# Mutating a minibinder against OsmC

The target was osmotically inducible protein OsmC from Actinomycetes.

Target sequence: MKAHGSASWHGSWREGGGQLSTASGSMHAVGYTYASRFESTDGVSPEELLAASYAGCLNQAFANAFGWGNFIAERIDTTVEVETLLGMPDGPPGRIHITMRASVDGITESQFTGLTNAAKNGCLIGRMLGVTSTMDAQLITSAPAGACTAGEA

Starting binder: GEFMRAFRKLKAHAGPDQQEAVRVAERIGRAKTDDQFYQAMADMQGLMEAEEDHEFMDLGNDLMKAAYKEWVENN

This is the structural model for those sequences.
């Protein structure tokens, strides 16, 4: 299977700008700059695109692993934090932390832990990156709005 | 059992480019600890995510479901 992404750049590293696209057209000439990458949260950065792509891959891996036990998640929400760690020859070049929460009827905590760890370790994008990541995975209850207060089990 | 049936189907379908998946399926079947089992399952999931042969991918997913059911029943 092949997927294609492209980028262009003009001008200097500090003062130029670029554009990012995917072959599907889901991203088309989305702009990015030194400032969007290194100086603000406004706009696109390569690091946040990596984080979003990994989160998407992880959600599908989680859903598939739950399927081994015939569980169907009502909701899976995953956030990936990518931090680049510059400069130290004895340290890692970056760090990835995964936060995920899922509502899955009928699953035990033990099953949830085993299945989510397997999904994290089997996710294709994670394997391609080859970096060590950490994960905080939490099984949440899915309760109707207005029917539950913080004090009910 | 159900795992061995799924394994035989997978192995019978596998071409030359799919022999690593057969070897990982063997590791799933021989696992003795949770760490061994879930690592082999993770490896199989990664192979199936990259698999372009739709029928082989379905056989691999069937094998993982059978393996998980048997693992939970025995552990």
């Amino acid at each position: 299977m092949k997927a294609h992404g492209s980028a262009s750049w003009h001008g200097s590293w500090r003062e130029g700008g670029g554009q990012l696209s995917t072959a599907s057209g889901s991203m088309h000439a989305v702009g990015y700059t030194y400032a969007s990458r290194f100086e603000s949260t406004d706009g696109v950065s390569p690091e946040e695109l990596l984080a979003a792509s990994y989160a998407g891959c992880l959600n599908q891996a989680f859903a598939n692993a739950f399927g081994w036990g015939n569980f169907i998640a009502e909701r899976i929400d995953t956030t990936v934090e990518v931090e680049t760690l510059l400069g130290m020859p004895d340290g890692p070049p970056g760090r990835i932390h995964i936060t995920m929460r899922a509502s899955v009827d009928g699953i035990t905590e033990s099953q949830f832990t085993g299945l989510t760890n397997a999904a994290k370790n089997g996710c294709l994008i994670g394997r391609m990156l080859g970096v060590t990541s950490t994960m905080d995975a939490q099984l949440i209850t899915s309760a109707p709005a207005g029917a539950c207060t913080a004090g009910e089990a | 059992g159900e795992f061995m049936r799924a394994f035989r189907k997978l192995k019978a379908h596998a071409g030359p480019d799919q022999q690593e998946a057969v070897r990982v399926a063997e590791r799933i079947g021989r696992a003795k600890t949770d760490d061994q089992f879930y690592q082999a399952m993770a490896d199989m999931q990664g192979l199936m995510e990259a698999e372009e042969d739709h029928e082989f991918m379905d056989l691999g997913n069937d094998l993982m479901k059978a393996a998980y059911k048997e693992w939970v029943e025995n552990n």

All structures and binding outcomes here are in silico predictions from a model of the interface, not measurements.

## 1. Y38W/A50L

The first step enlarged two side chains on binder helix 3 with Y38W/A50L, and the variant underperformed the start in silico. Neither design settled into a reliable position on the target, so no contacts explained the drop. The start remained the running best.

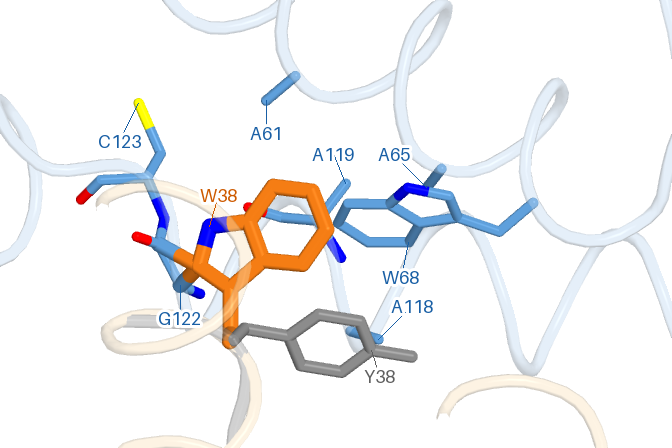
Y38W near target W68, A118 and G122, with the old binder laid onto the new pose and, as in every close-up, the old side chain gray, the new one orange and target residues blue. Each close-up shows one of several predicted models, with close polar atoms joined by dashes; the text counts only contacts that most of the models share.

## 2. D62E

D62E, on helix 4, was computed to be neutral and was not kept. It preserved the negative charge and added one methylene of reach, but the glutamate found no lasting partner on the target.

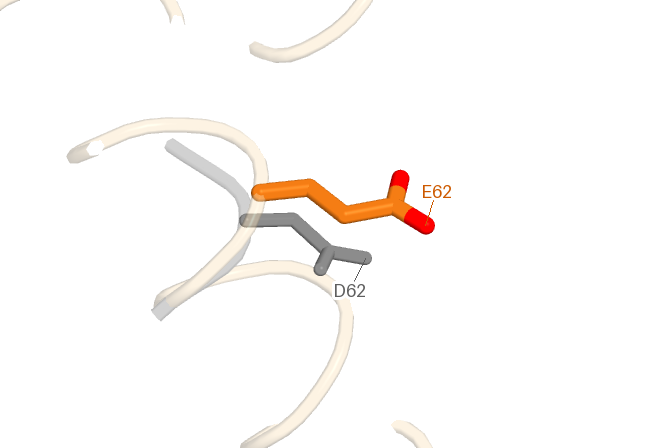
D62E, with no target residue close enough to draw.

## 3. Y38H/E51T

Pairing Y38H on helix 3 with E51T in the following loop left predicted binding about where it was. With a smaller ring at one site and a charge removed at the other, the binder's placement was still uncertain, and both mutations were dropped.

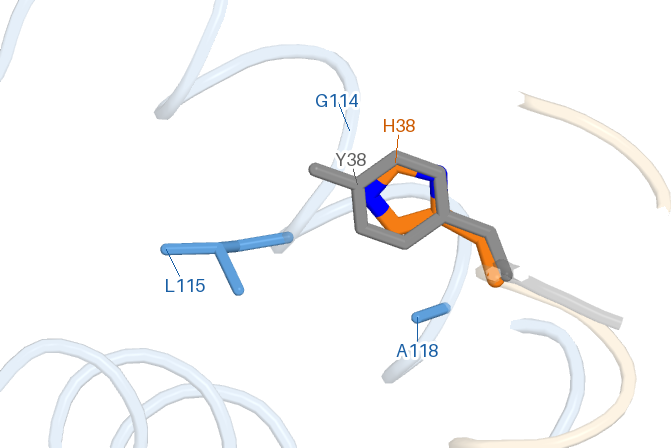
Y38H beside target G114, L115 and A118.

## 4. E52D

The loop mutation E52D performed on a par with the start in silico. The aspartate, a shorter version of the same acid, made no consistent contact with the target, and the start stayed the running best.

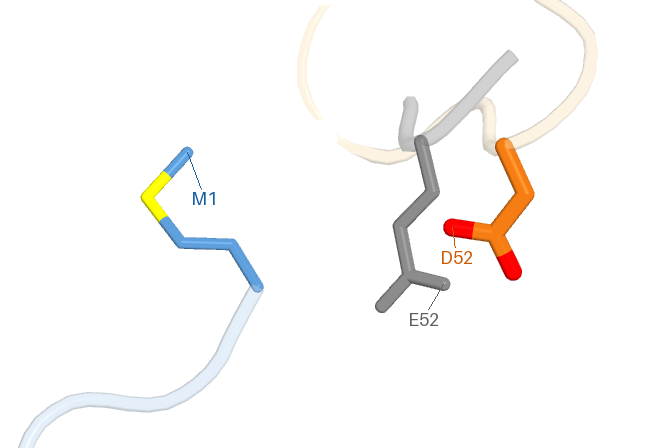
E52D with target M1.

## 5. A42G/N61H

With A42G on helix 3 and N61H on helix 4, the design was expected to be a stronger binder, and it became the running best. The model now placed it with confidence. Binder G42 lay at the edge of contact with target W68, A118 and G122, while binder H61 grazed target N64.

Losing the alanine methyl may have let helix 3 settle against the target, and histidine offered a polar ring to a polar neighbor. Both residues made only light contact, however, and because they arrived together neither could take the credit.

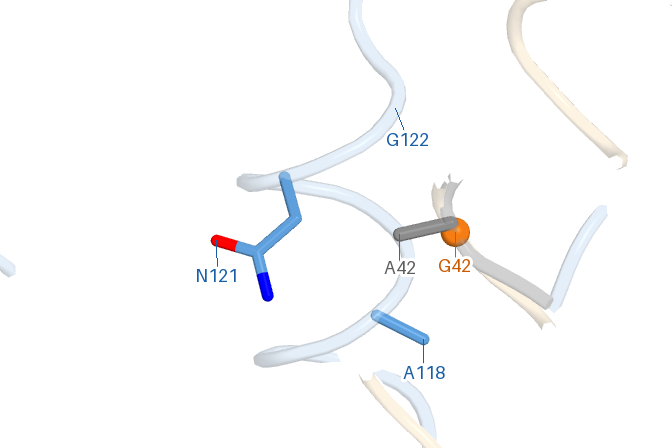
A42G opposite target A118, N121 and G122.

## 6. M4E/A66V

M4E on helix 1 and A66V on helix 4 made no appreciable computed difference. Neither position engaged the target steadily before or after, which probably explained why a new charge and a branched side chain mattered so little. Neither was carried forward.

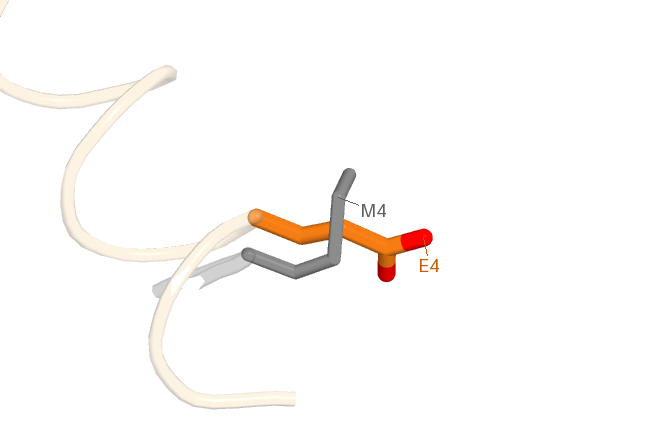
M4E, with no target residue within drawing range.

## 7. Q45I/Y68M

Q45I/Y68M, spanning helices 3 and 4, was computed to be strongly unfavorable. In the running best, binder Q45 hydrogen-bonded to the backbone of target A61 and rested against target N64 and W68. Binder Y68 lay against target W68, G69 and L115 and hydrogen-bonded to target Q111.

The variant had no dependable binding mode and was discarded. Isoleucine could not supply glutamine's side-chain hydrogen bond, and methionine lacked tyrosine's flat aromatic face, so either loss might have been responsible.

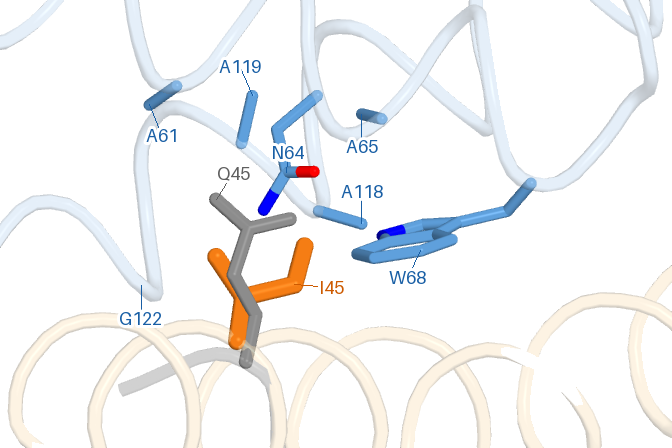
Q45I among target residues including A61, N64, A65 and W68.

## 8. K65L/Y68H

Two helix 4 mutations, K65L/Y68H, gave a design expected to be a much weaker binder. Binder K65 and Y68 had both leaned on target W68, and without them the model could no longer dock the binder reliably. A smaller, more polar histidine plausibly suited the greasy surface of target W68 and L115 poorly, although the leucine's effect could not be separated out. The running best stood.

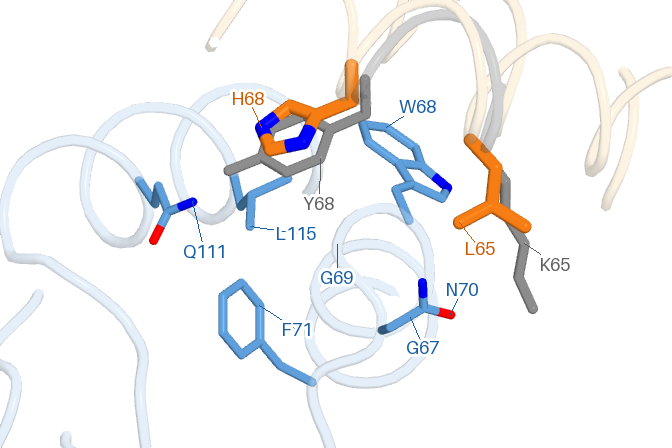
Y68H and K65L around target W68, N70, Q111 and L115.

## 9. G42N/E49V

In silico, the helix 3 pair G42N/E49V roughly matched the running best, and it was not adopted. Binder N42 hydrogen-bonded to the backbone of target A118 and sat against target G122, whereas V49 gave up the contact that E49 had made with target L124.

Elsewhere, binder Y38 gained packing with target W68, and binder K65 with target N70. Against that, binder Q39 lost its hydrogen bond to target N121, D43 its salt bridge to target R127, and Q45 its packing with target W68. The gains and losses apparently canceled. Position 42 could evidently hold more than a glycine, at least in a rearranged interface.

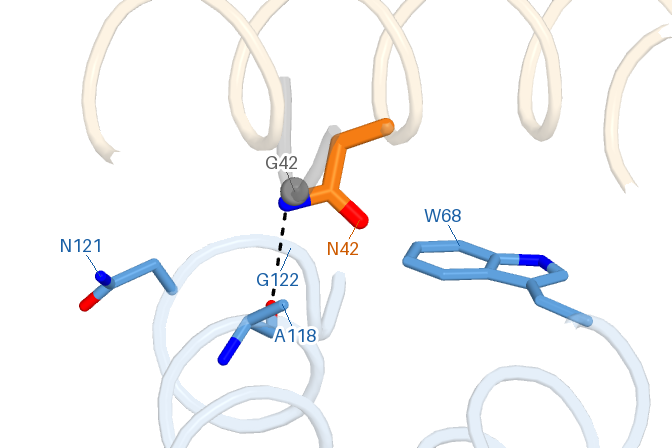
G42N facing target W68, A118, N121 and G122.

## 10. Y38F/G42A

Y38F/G42A, also on helix 3, underperformed the running best in silico and was set aside. Binder Y38 had covered target G114 and A118, next to the light contacts of binder G42. With the hydroxyl removed and the starting alanine restored, the pose became uncertain again. The methyl may have taken up room without offering asparagine's compensating hydrogen bond, but the ring mutation could also have contributed.

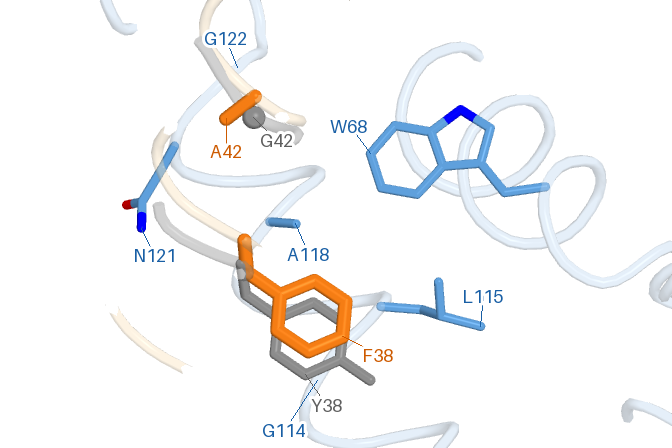
Y38F and G42A near target W68, G114, A118 and G122.

## 11. G42S/Y68F

The combination of G42S on helix 3 and Y68F on helix 4 was computed to be unfavorable, leaving the running best unchanged. Serine added a small polar group where glycine had skimmed the target. Phenylalanine kept the ring but lacked the hydroxyl that could bond to target Q111. No trustworthy pose emerged to show which change mattered.

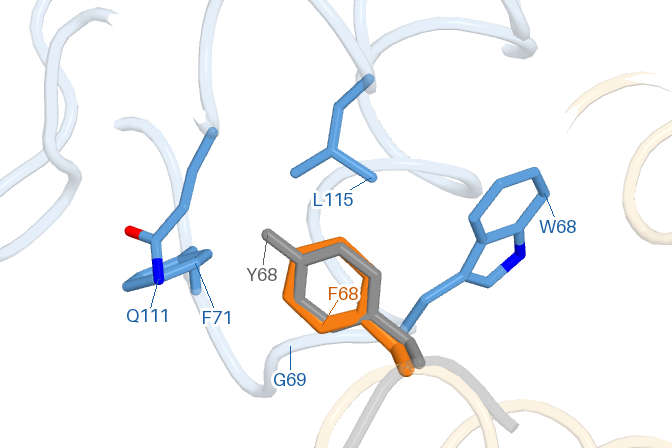
Y68F with target W68, G69, F71, Q111 and L115.

## 12. A50G

Predicted binding hardly moved with A50G, at the end of helix 3, so the alanine stayed. It had only brushed target L124, and glycine made no persistent contact. Binder Q45 picked up a hydrogen bond to the backbone of target A65 while binder E49 slipped off target L124, seemingly an even trade.

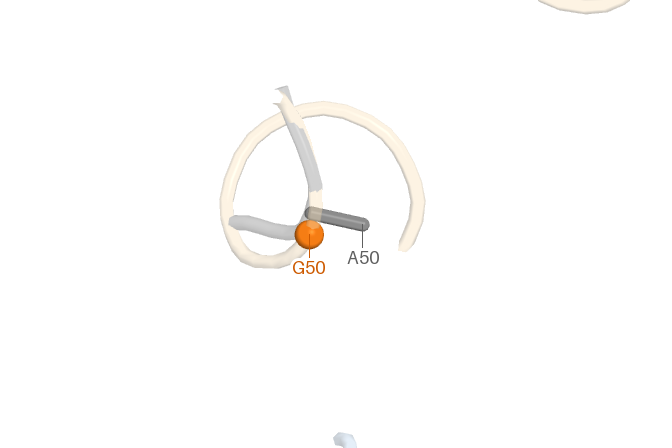
A50G, with no target residue near enough to show.

## 13. K65R

K65R on helix 4 neither outperformed nor underperformed in silico. Lysine had packed against target W68, whereas arginine only skirted target G67 and W68. The charge was conserved, the broader guanidinium group appeared to add nothing, and lysine was retained.

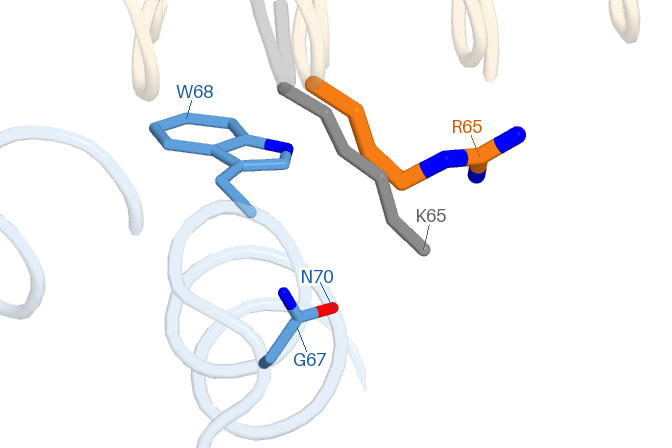
K65R next to target G67, W68 and N70.

## 14. M64L

M64L, one residue earlier on helix 4, outperformed the running best in silico and replaced it. Both side chains packed against target W68, and the packing of binder E49 with target L124 actually loosened, so the contacts alone did not explain the gain. Leucine, being branched and less flexible than methionine, may have fitted the indole at a lower cost in ordering.

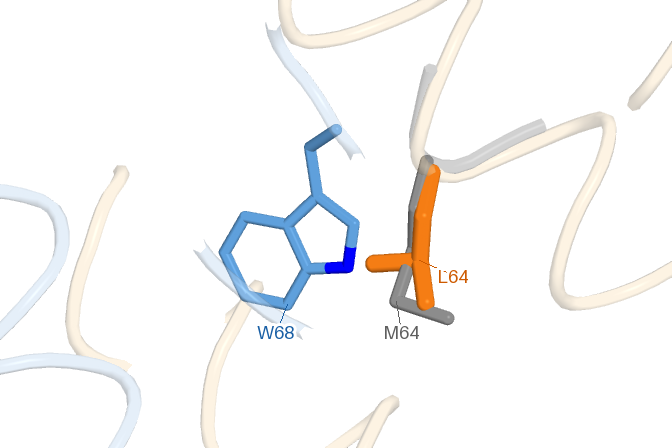
M64L against target W68.

## 15. K65R

On the background carrying L64, K65R was again computed to be neutral. Here the lysine had hydrogen-bonded to target N70, and arginine lay against target W68 instead. The position seemed to accept either long, basic side chain, and the mutation was not kept.

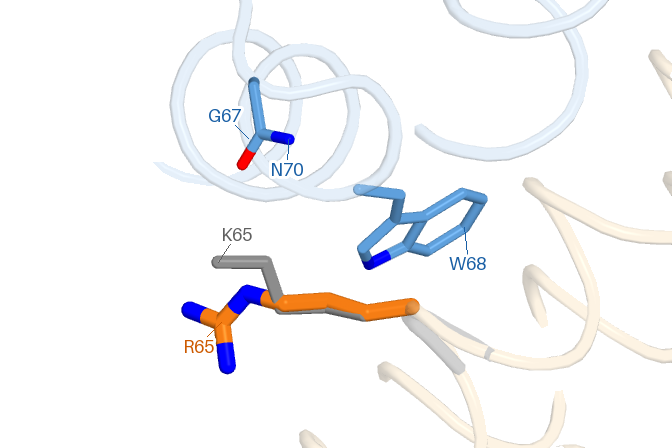
K65R alongside target G67, W68 and N70.

## 16. E49M/Y68F

E49M on helix 3 with Y68F on helix 4 was expected to make a much stronger binder, and both entered the running best. Binder E49 had hovered near target M1, A61, N64, G122 and L124, while M49 packed against target N64 and L124. Binder F68 lost the hydrogen bond to target Q111 but packed against that residue and target F71, retaining target W68, G69 and L115. Binder Y38 also reached target L115, and binder Q45 shifted its packing from target N64 to A61.

Both mutations made the binding face more hydrophobic. Methionine probably suited target L124 better than a carboxylate did, with a reach that valine had lacked. Neither mutation was tested alone, although the result suggested that serine had been the liability in step 11.

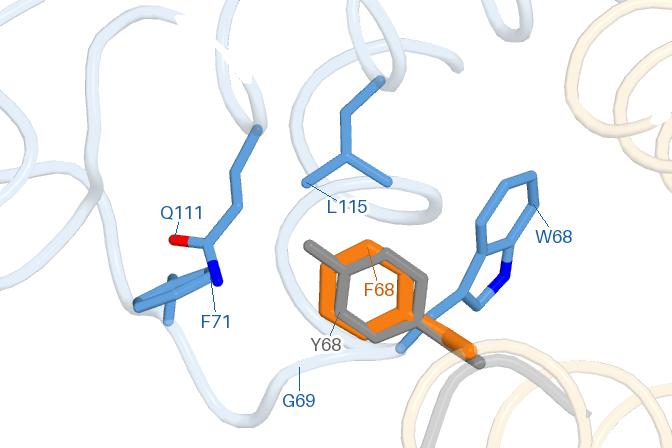
Y68F amid target W68, G69, F71, Q111 and L115.

## 17. D43N/F68H

D43N on helix 3 with F68H on helix 4 underperformed by a wide margin in silico and was rejected. Binder D43 had formed a salt bridge with target R127 and a hydrogen bond with target N121. Neutral N43 managed only a hydrogen bond to that arginine, and binder Q39 lost a bond to target N121 as well.

Binder H68 still met target W68 and L115, but no longer target G69, F71 or Q111. A polar network and a hydrophobic patch thus thinned together, and either could have driven the decline.

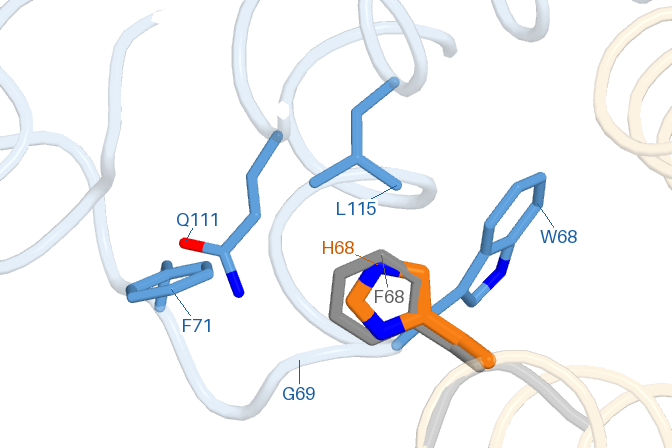
F68H beside target W68, G69, F71, Q111 and L115.

## The final design and what OsmC wants

The overall best came from step 16 and carried A42G/E49M/N61H/M64L/Y68F. It had a confidently modeled interface and was expected to be a far stronger binder than the start.

Final binder: GEFMRAFRKLKAHAGPDQQEAVRVAERIGRAKTDDQFYQAMGDMQGLMMAEEDHEFMDLGHDLLKAAFKEWVENN

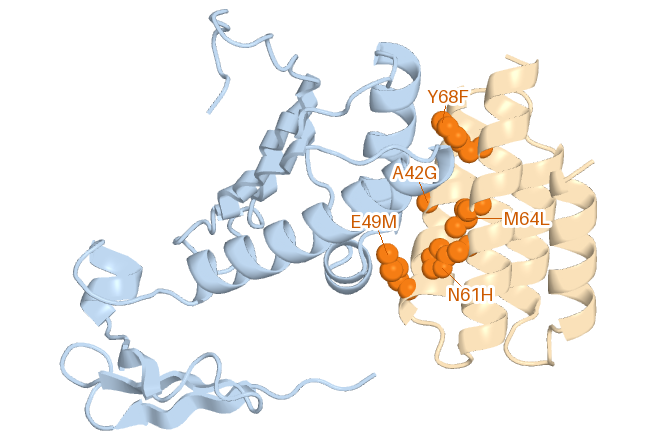
The whole final complex, with the target pale blue, the binder pale orange and side chains that differ from the start as orange spheres.

The predictions favored a binder whose helices 3 and 4 surrounded target W68, using M41, Q45, L64, K65 and F68. On the binder, they favored leucine over methionine at 64 and a hydrophobic aromatic ring at 68, best of all phenylalanine paired with methionine at 49, which reached target L124. Binder Y38 extended the packing across target G114, L115 and A118, and binder position 65 accepted lysine or arginine.

Polar contacts completed the favored interface. An acid at binder 43 paired with target R127 and joined binder Q39 in bonding to target N121. Binder Q45 and H61 hydrogen-bonded to target N64, with Q45 also holding the backbone of target A61, and binder E52 that of target M1. Glycine was the retained choice at binder 42, with asparagine tolerated alongside E49V.

The predictions disfavored binders with alanine or serine at 42, histidine or methionine at 68, isoleucine at 45 or asparagine at 43. Each of those came with a second mutation, so they remained likely liabilities rather than isolated effects.